Client: My target is an ANR family transcriptional regulator from Vibrio. The site is a helical surface, and the binder is an antibody Fv.

Target: MNTIQVNYLELAQKACESERESHWFQASEYWRAAFNVAATTANQNWAVCRAEYCRARAGMRLSVKREQNESF

Starting binder: VH: QVQLVQSGAEVKKPGASVKVSCKASGYTFPDYYINWVRQAPGQGLEWMGWIFPIFGVTNYAQKVQGRVTMTADTSTSTAYMDLRSLRSDDTAVYYCARGGVSDGGGSFSSMHVWGQGTTVTVSS VL: DIVMTQTPLSLSVTPGQPASISCKSSQSLLDRFGTNYLYWYLQKPGQPPQLLIYEASNRFSGVPDRFSGSGSGTDFTLKISRVEAEDVGIYYCMQDRLFLITFGQGTKVEIK

A model of the two together, with the target as the first chain:
């Protein structure tokens, strides 16, 4: 069955694993996918909040790097 | 070298369907979502949707919801966009573009690698 | 849907002169962490679009420093400090705030 539905918990688990490894942009993308399969408003709200947090963490690393380069 | 190569031009009648392919190379295809963006002659860019290939998760623009299906075949590293019930205002160049990256290497959800485009003409 | 409105829609510039393009969104693109989900693309004649600016103000790799982005929330600006012949094309802003992507109408920049 090639159309097996990926459930929210599997995608959220991959997102959490990515967060623990500090792969923030990848985690944000897993949370985005989890949002699309979430069955409840609570899970949708959680996934969107985590996606934004993870994207901010990815951007925070880039902002620090850009400021360091500009200091030279 | 990262590449997206699309299928050739299509000419269709109203009411038909078209399926455009986008073959990826030079990266880990399942780990990056693919956007589909179209451009009617002399018009601006219009986002149609994206697919995340490893999970098969899709998100479609409301204008094409119900007429479009996006799929991915991870064994051939190929994304597909199937647009049904074609109308004359579906005449456009259709692009695939790679979205974000998988490994946290500092890349964002930006479309910086694009296919060459596929012209679809719908005429009676 | 977040509507993206660009002004002007067309711009004729003398070579070496500055250009400025405005993009306004119908809803804020700023999240609670200070990220603006706003991007600028250039589509040169006969080519696919290419990324210029990500997250409102960051130049993408290889983009000349004559391009700069600014703004926050609903009002954004792309500036070209000295327009060159290779800068002709159609400029688009794009938003990615709510996991649904929309583009502005485009601004055609040409040399007069």
């Amino acid at each position: 069955m090639n159309t097996i539905q990926v459930n929210y918990l599997e995608l959220a688990q991959k997102a959490c694993e990515s967060e623990r490894e500090s792969h923030w942009f990848q985690a944000s993308e897993y949370w985005r996918a989890a949002f699309n399969v979430a069955a409840t408003t609570a899970n949708q709200n959680w996934a969107v909040c985590r996606a934004e947090y993870c994207r901010a963490r990815a951007g925070m690393r880039l902002s620090v790097k850009r400021e360091q380069n500009e200091s030279f | 070298q990262v590449q997206l190569v699309q299928s050739g031009a299509e000419v269709k009648k109203p009411g038909a369907s078209v399926k455009v392919s986008c073959k990826a190379s030079g990266y880990t295809f399942p780990d990056y979502y693919i956007n589909w963006v179209r451009q009617a002659p002399g018009q601006g860019l219009e986002w149609m949707g994206w697919i995340f290939p490893i999970f098969g998760v899709t998100n479609y623009a409301q204008k094409v919801q119900g007429r479009v299906t996006m799929t991915a075949d991870t064994s051939t590293s190929t994304a597909y966009m199937d647009l049904r019930s074609l109308r004359s205002d579906d005449t456009a160049v259709y692009y695939c573009a790679r979205g974000g990256v998988s490994d946290g290497g500092g890349s964002f959800s930006s479309m910086h690698v694009w296919g060459q485009g596929t012209t679809v003409t719908v005429s009676s | 849907d977040i509507v993206m409105t660009q002004t002007p829609l067309s711009l004729s510039v003398t070579p070496g002169q500055p250009a400025s393009i405005s993009c306004k969104s119908s809803q804020s693109l700023l999240d609670r962490f200070g990220t603006n989900y706003l991007y600028w693309y250039l589509q040169k004649p006969g080519q696919p679009p290419q990324l210029l600016i990500y997250e409102a103000s960051n130049r993408f790799s290889g983009v000349p420093d004559r391009f700069s982005g600014s703004g926050s929330g609903t009002d954004f600006t792309l500036k070209i400090s000295r327009v060159e012949a290779e800068d002709v094309g159609i400029y688009y802003c794009m938003q990615d705030r709510l996991f649904l992507i929309t583009f502005g109408q485009g601004t055609k920049v040409e040399i007069k």

Consultant: All structures and outcomes here are computed, with no experimental confirmation. Numbering is sequential along each chain. Binder residues carry VH or VL, and unlabelled residues are the target's.

Client: The first step makes VH S102D and VL T35I, where neither old residue has a steady contact. Would you expect that to destabilise the complex?

Consultant: No, it is likely stabilised, and this becomes the running best. VL Ile35 packs against Arg55, while VH Asp102 finds no steady partner. The added packing may help, but the mutations are not separated.

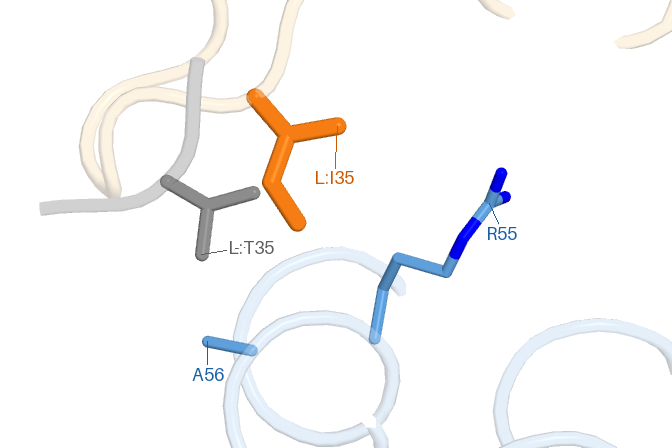
VL T35I beside Arg55 and Ala56, with the old side chain gray, the new one orange and target residues blue. Dashes in these pictures mark polar contacts in a single prediction; the description keeps to bonds found in a majority of the models.

Client: VH Asn59 hydrogen-bonds to Asn36. Rate VH N59D as positive, negative or null for affinity.

Consultant: Negative, most likely, so it is dropped. The aspartate still touches Asn36, but the hydrogen bond goes and the binder shifts. Its side chain cannot donate a hydrogen bond, which may be the reason.

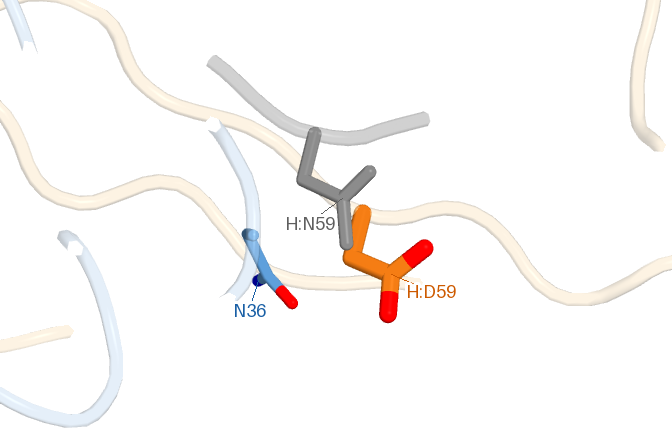
VH N59D beside Asn36.

Client: VH Phe52 touches Glu29, Tyr30 and Ala33; VH Phe55, Glu10 and Lys14; VH Phe108, Phe25. Do VH F52Q, F55L and F108K together improve or worsen binding?

Consultant: They are predicted to worsen it, so the running best stands. The glutamine only grazes Tyr30, the leucine meets Leu11 and Lys14, and the lysine stays on Phe25. Removing three rings probably costs hydrophobic packing.

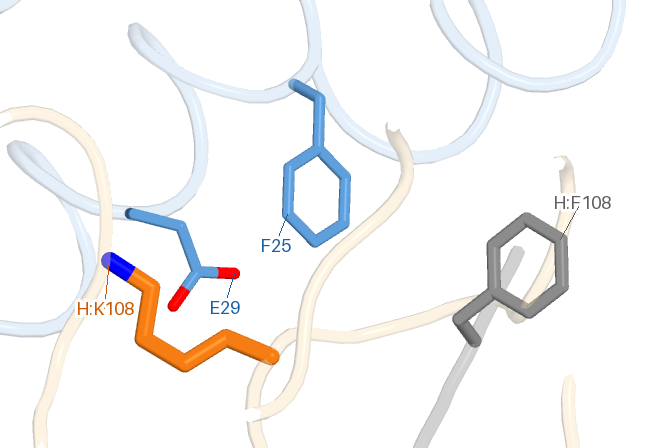
VH F108K near Phe25 and Glu29, with the old binder laid onto the new pose.

Client: VH Ile54 brushes Lys14 and Tyr30, and VL Phe99 lies against Glu29, Arg32 and Ala33. Would VH I54L with VL F99T destabilise the complex?

Consultant: Yes, probably, so neither is kept. The leucine rests on Lys14. The threonine keeps Arg32 and hydrogen-bonds to Asn36, but may be too small to replace the ring against Glu29 and Ala33.

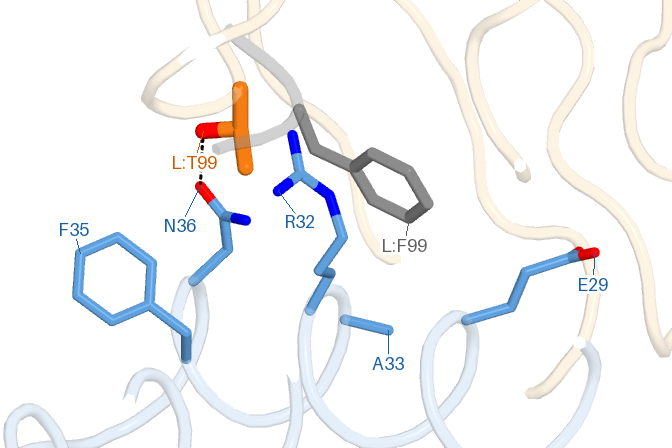
VL F99T among Glu29, Arg32, Ala33, Phe35 and Asn36.

Client: How do you rate VH F55Y, N59H and G105V for affinity? The phenylalanine touches Glu10 and Lys14, the asparagine bonds to Asn36, and the glycine has no steady contact.

Consultant: Negative, most likely, and all are dropped. The tyrosine adds Leu11, the histidine still bonds to Asn36, and the valine grazes Leu62. VL Leu98 loses its backbone bond to Asn36, which may contribute, but no single cause is clear.

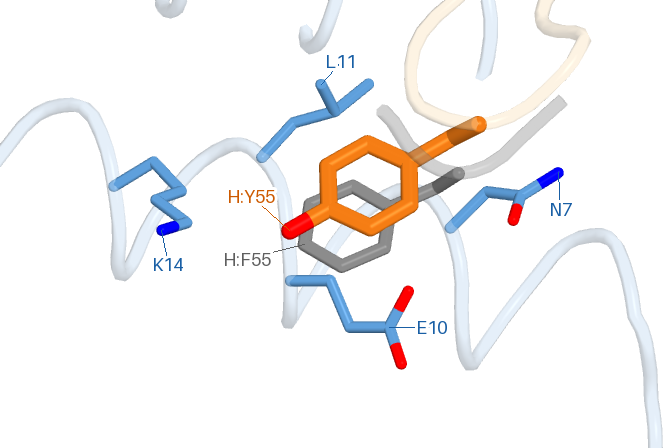
VH F55Y near Asn7, Glu10, Leu11 and Lys14.

Client: Does VH N59D with VL R32K and Y39F improve or worsen binding? VH Asn59 bonds to Asn36, VL Arg32 to Glu52 and the Cys49 backbone, and VL Tyr39 to Arg55.

Consultant: It worsens predicted binding greatly, so the running best stands. The aspartate and lysine only skim those partners, and the phenylalanine lacks the hydroxyl that holds Arg55. Losing several polar links at once plausibly explains the size of the drop.

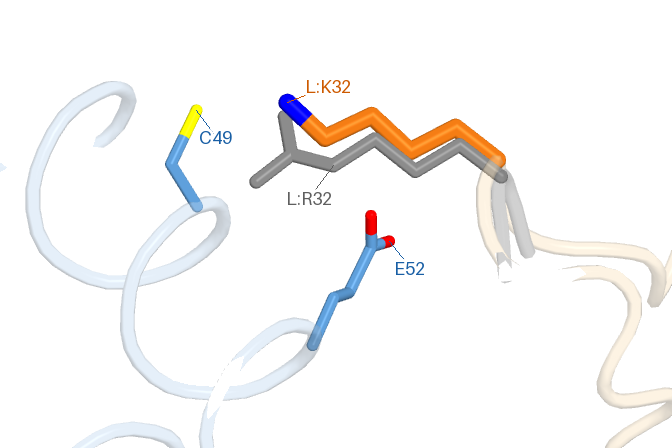
VL R32K beside Cys49 and Glu52.

Client: VH Tyr33 touches and hydrogen-bonds to Glu29. Would you expect VH Y33F to destabilise the complex?

Consultant: No, the complex is likely stabilised, and the mutation joins the running best. The ring now contacts Glu29, Tyr30 and Ala33, while the backbones of VH Gly100 and VL Arg97 gain bonds to Glu29 and Arg32 respectively. Without its hydroxyl, the ring may settle closer against the helix while Glu29 finds another partner.

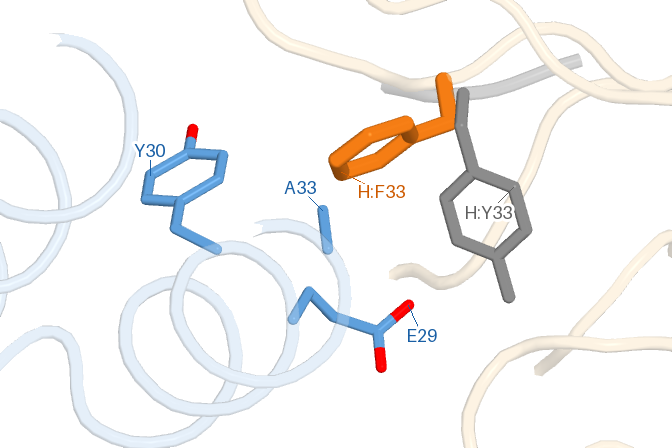
VH Y33F beside Glu29, Tyr30 and Ala33.

Client: VH Gly99 has no steady contact. Rate VH G99R for affinity.

Consultant: Negative, most likely, so glycine stays. The arginine forms a salt bridge with Glu29 but sits near the target's Arg32, and the VH Gly100 bond to Glu29 disappears. Repulsion and that loss may outweigh the new bridge.

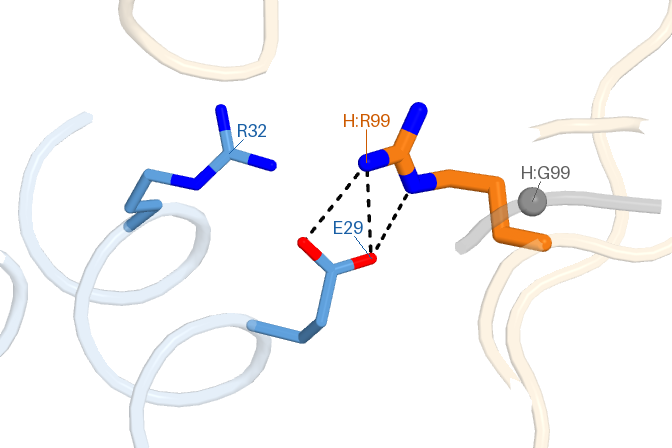
VH G99R near the target's Glu29 and Arg32.

Client: VH Phe52 now touches Leu11, Lys14 and Tyr30, VH Val101 grazes Phe25 and Gln26, and VL Leu98 contacts Phe35 and Asn36. Do VH F52L, VH V101A and VL L98F improve or worsen binding?

Consultant: They improve it in the prediction, and all enter the running best. The new leucine keeps only Tyr30, the alanine grazes the same pair, and the new phenylalanine retains Phe35 and the backbone bond to Asn36. These contacts do not explain the gain.

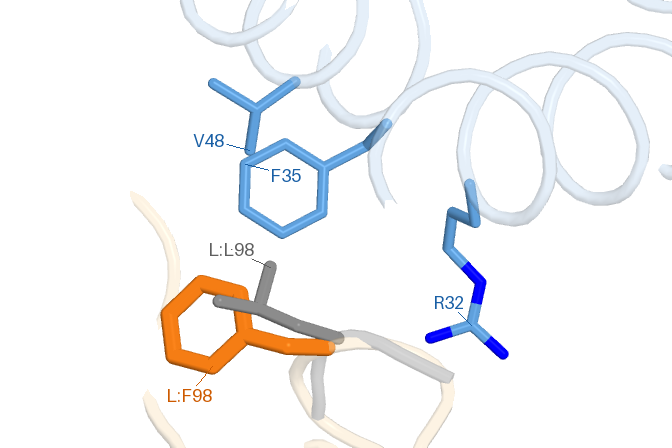
VL L98F near the target's Arg32, Phe35 and Val48.

Client: VH Tyr32 rests on Gln26, and VL Arg32 holds Cys49 and Glu52. Would VH Y32F with VL R32G destabilise the complex?

Consultant: No, stability likely stays about the same, and the running best is unchanged. The phenylalanine keeps Gln26. New backbone bonds, from the glycine to Glu52 and from VH Asp31 to Gln26, may offset the lost salt bridge.

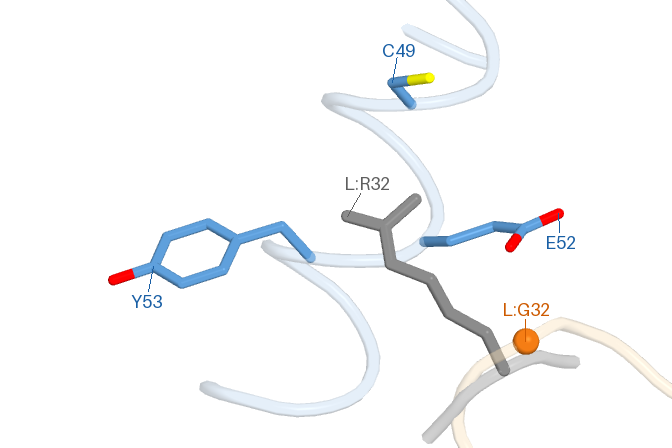
VL R32G near Cys49, Glu52 and Tyr53.

Client: VL Asn58 has no lasting contact. Is VL N58D positive, negative or null for affinity?

Consultant: Null, most likely, and it is not adopted. The aspartate makes no steady contact either, which probably explains why.

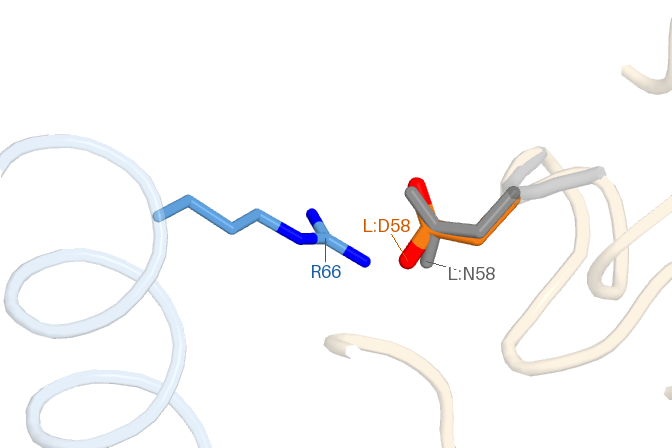
VL N58D shown with Arg66.

Client: VL Phe99 lies against Glu29, Arg32 and Ala33. Can you tell me whether VL F99Y improves or worsens binding?

Consultant: It is expected to worsen it, so phenylalanine stays. Like threonine earlier, tyrosine keeps Arg32 but loses Glu29 and Ala33. This spot seems to prefer a ring without a polar tip.

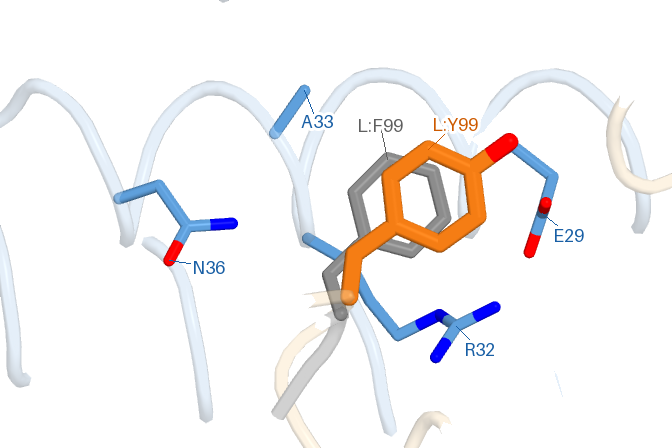
VL F99Y among Glu29, Arg32, Ala33 and Asn36.

Client: VH Gly106 brushes Leu62, and VL Asp31 touches the like-charged Glu52. Would VH G106L with VL D31N destabilise the complex?

Consultant: Yes, likely by a lot, so both are dropped. The asparagine stays on Glu52 and the leucine grazes Phe25, but the binder shifts, parting VH Phe33 from Glu29 and VH Trp50 from Ala33. Losing a flexible loop glycine may outweigh any relief of repulsion.

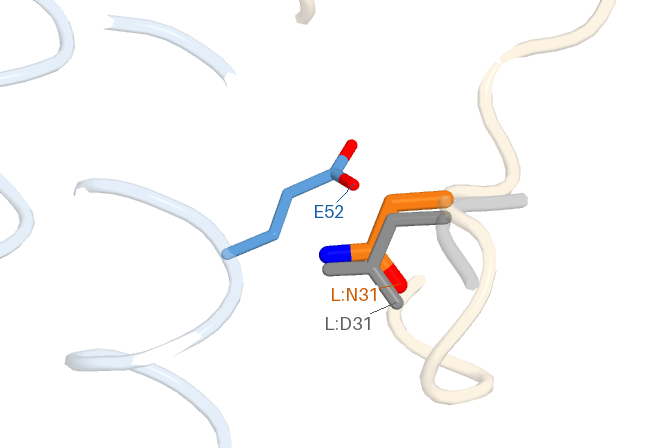
VL D31N beside Glu52.

Client: Rate VH F33Y, VH G106E and VL Y39F for affinity. The phenylalanine covers Glu29, Tyr30 and Ala33, the glycine brushes Leu62, and the tyrosine bonds to Arg55.

Consultant: Strongly negative, most likely, so the running best stands. VH Tyr33 loses Tyr30, and the other two new residues have no steady contact. Undoing an earlier gain, replacing the glycine and breaking the Arg55 bond could each contribute.

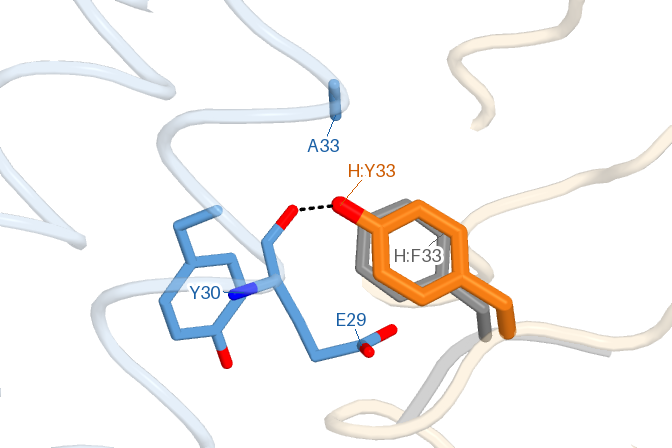
VH F33Y beside Glu29, Tyr30 and Ala33.

Client: VL Leu100 only just reaches Asn36. Does VL L100M improve or worsen binding?

Consultant: Neither; it looks neutral in the prediction and is not kept. Methionine touches Asn36 just as lightly, so this position probably contributes little.

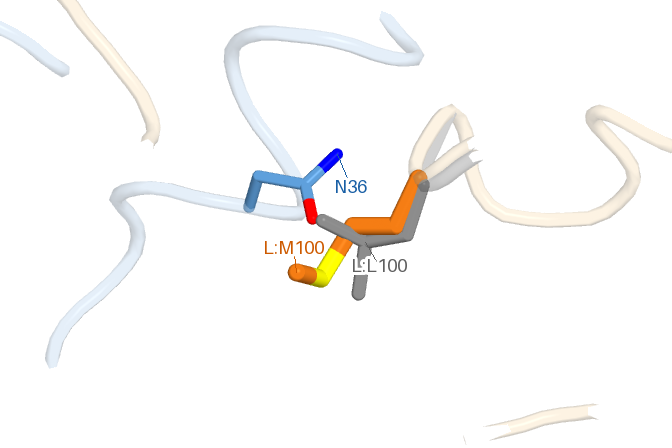
VL L100M near Asn36.

Client: VH Trp50 sits against Ala33, and VH Gly106 brushes Leu62. Would VH W50L with G106K destabilise the complex?

Consultant: Yes, likely severely, and neither is kept. The lysine still only skims Leu62, the leucine loses Ala33, and VH Asn59 loses its bond to Asn36. Leucine may be too small, although the glycine change could also be responsible.

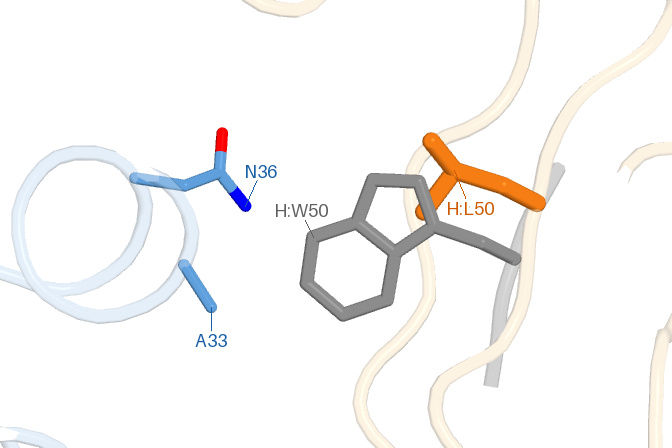
VH W50L near Ala33 and Asn36.

Client: Which design is best overall?

Consultant: The one carrying VH Y33F, F52L, V101A and S102D with VL T35I and L98F. It is predicted to bind far better than the start, with a confidently modelled interface.

Final binder: VH: QVQLVQSGAEVKKPGASVKVSCKASGYTFPDYFINWVRQAPGQGLEWMGWILPIFGVTNYAQKVQGRVTMTADTSTSTAYMDLRSLRSDDTAVYYCARGGADDGGGSFSSMHVWGQGTTVTVSS VL: DIVMTQTPLSLSVTPGQPASISCKSSQSLLDRFGINYLYWYLQKPGQPPQLLIYEASNRFSGVPDRFSGSGSGTDFTLKISRVEAEDVGIYYCMQDRFFLITFGQGTKVEIK

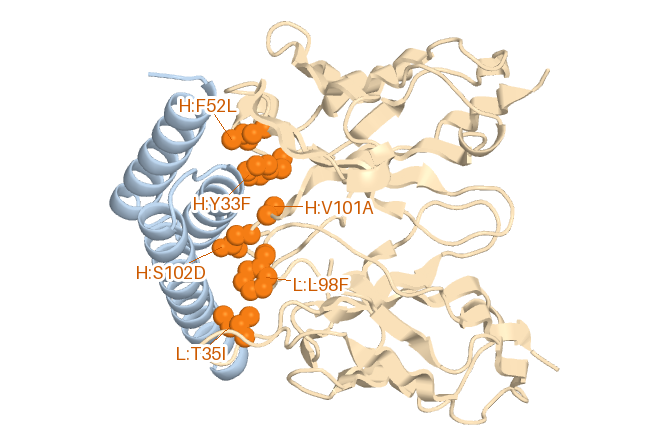
The final complex, with the target pale blue, the binder pale orange and side chains that differ from the start as orange spheres.

Client: What does this target want from a binder?

Consultant: The predictions favor hydroxyl-free rings against the helix bearing Glu29 and Ala33: phenylalanine beats tyrosine at both VH 33 and VL 99. They also favor asparagine over aspartate at VH 59, facing Asn36. Further modelled packing comes from VH Trp50 on Ala33, VH Phe55 on Leu11, VH Phe108 on Phe25, VL Phe98 on Phe35 and VL Ile35 on Arg55. The target's charges get polar partners, with VL Tyr39 and VL Glu55 at Arg55, VL Asp96 at Arg32, and VL Arg97 at Glu52.

The predictions disfavor arginine at VH 99, near the target's Arg32. Every step replacing VH Gly106, VH Trp50 or VL Tyr39 also fares far worse, so keeping them looks safest, though none is changed alone.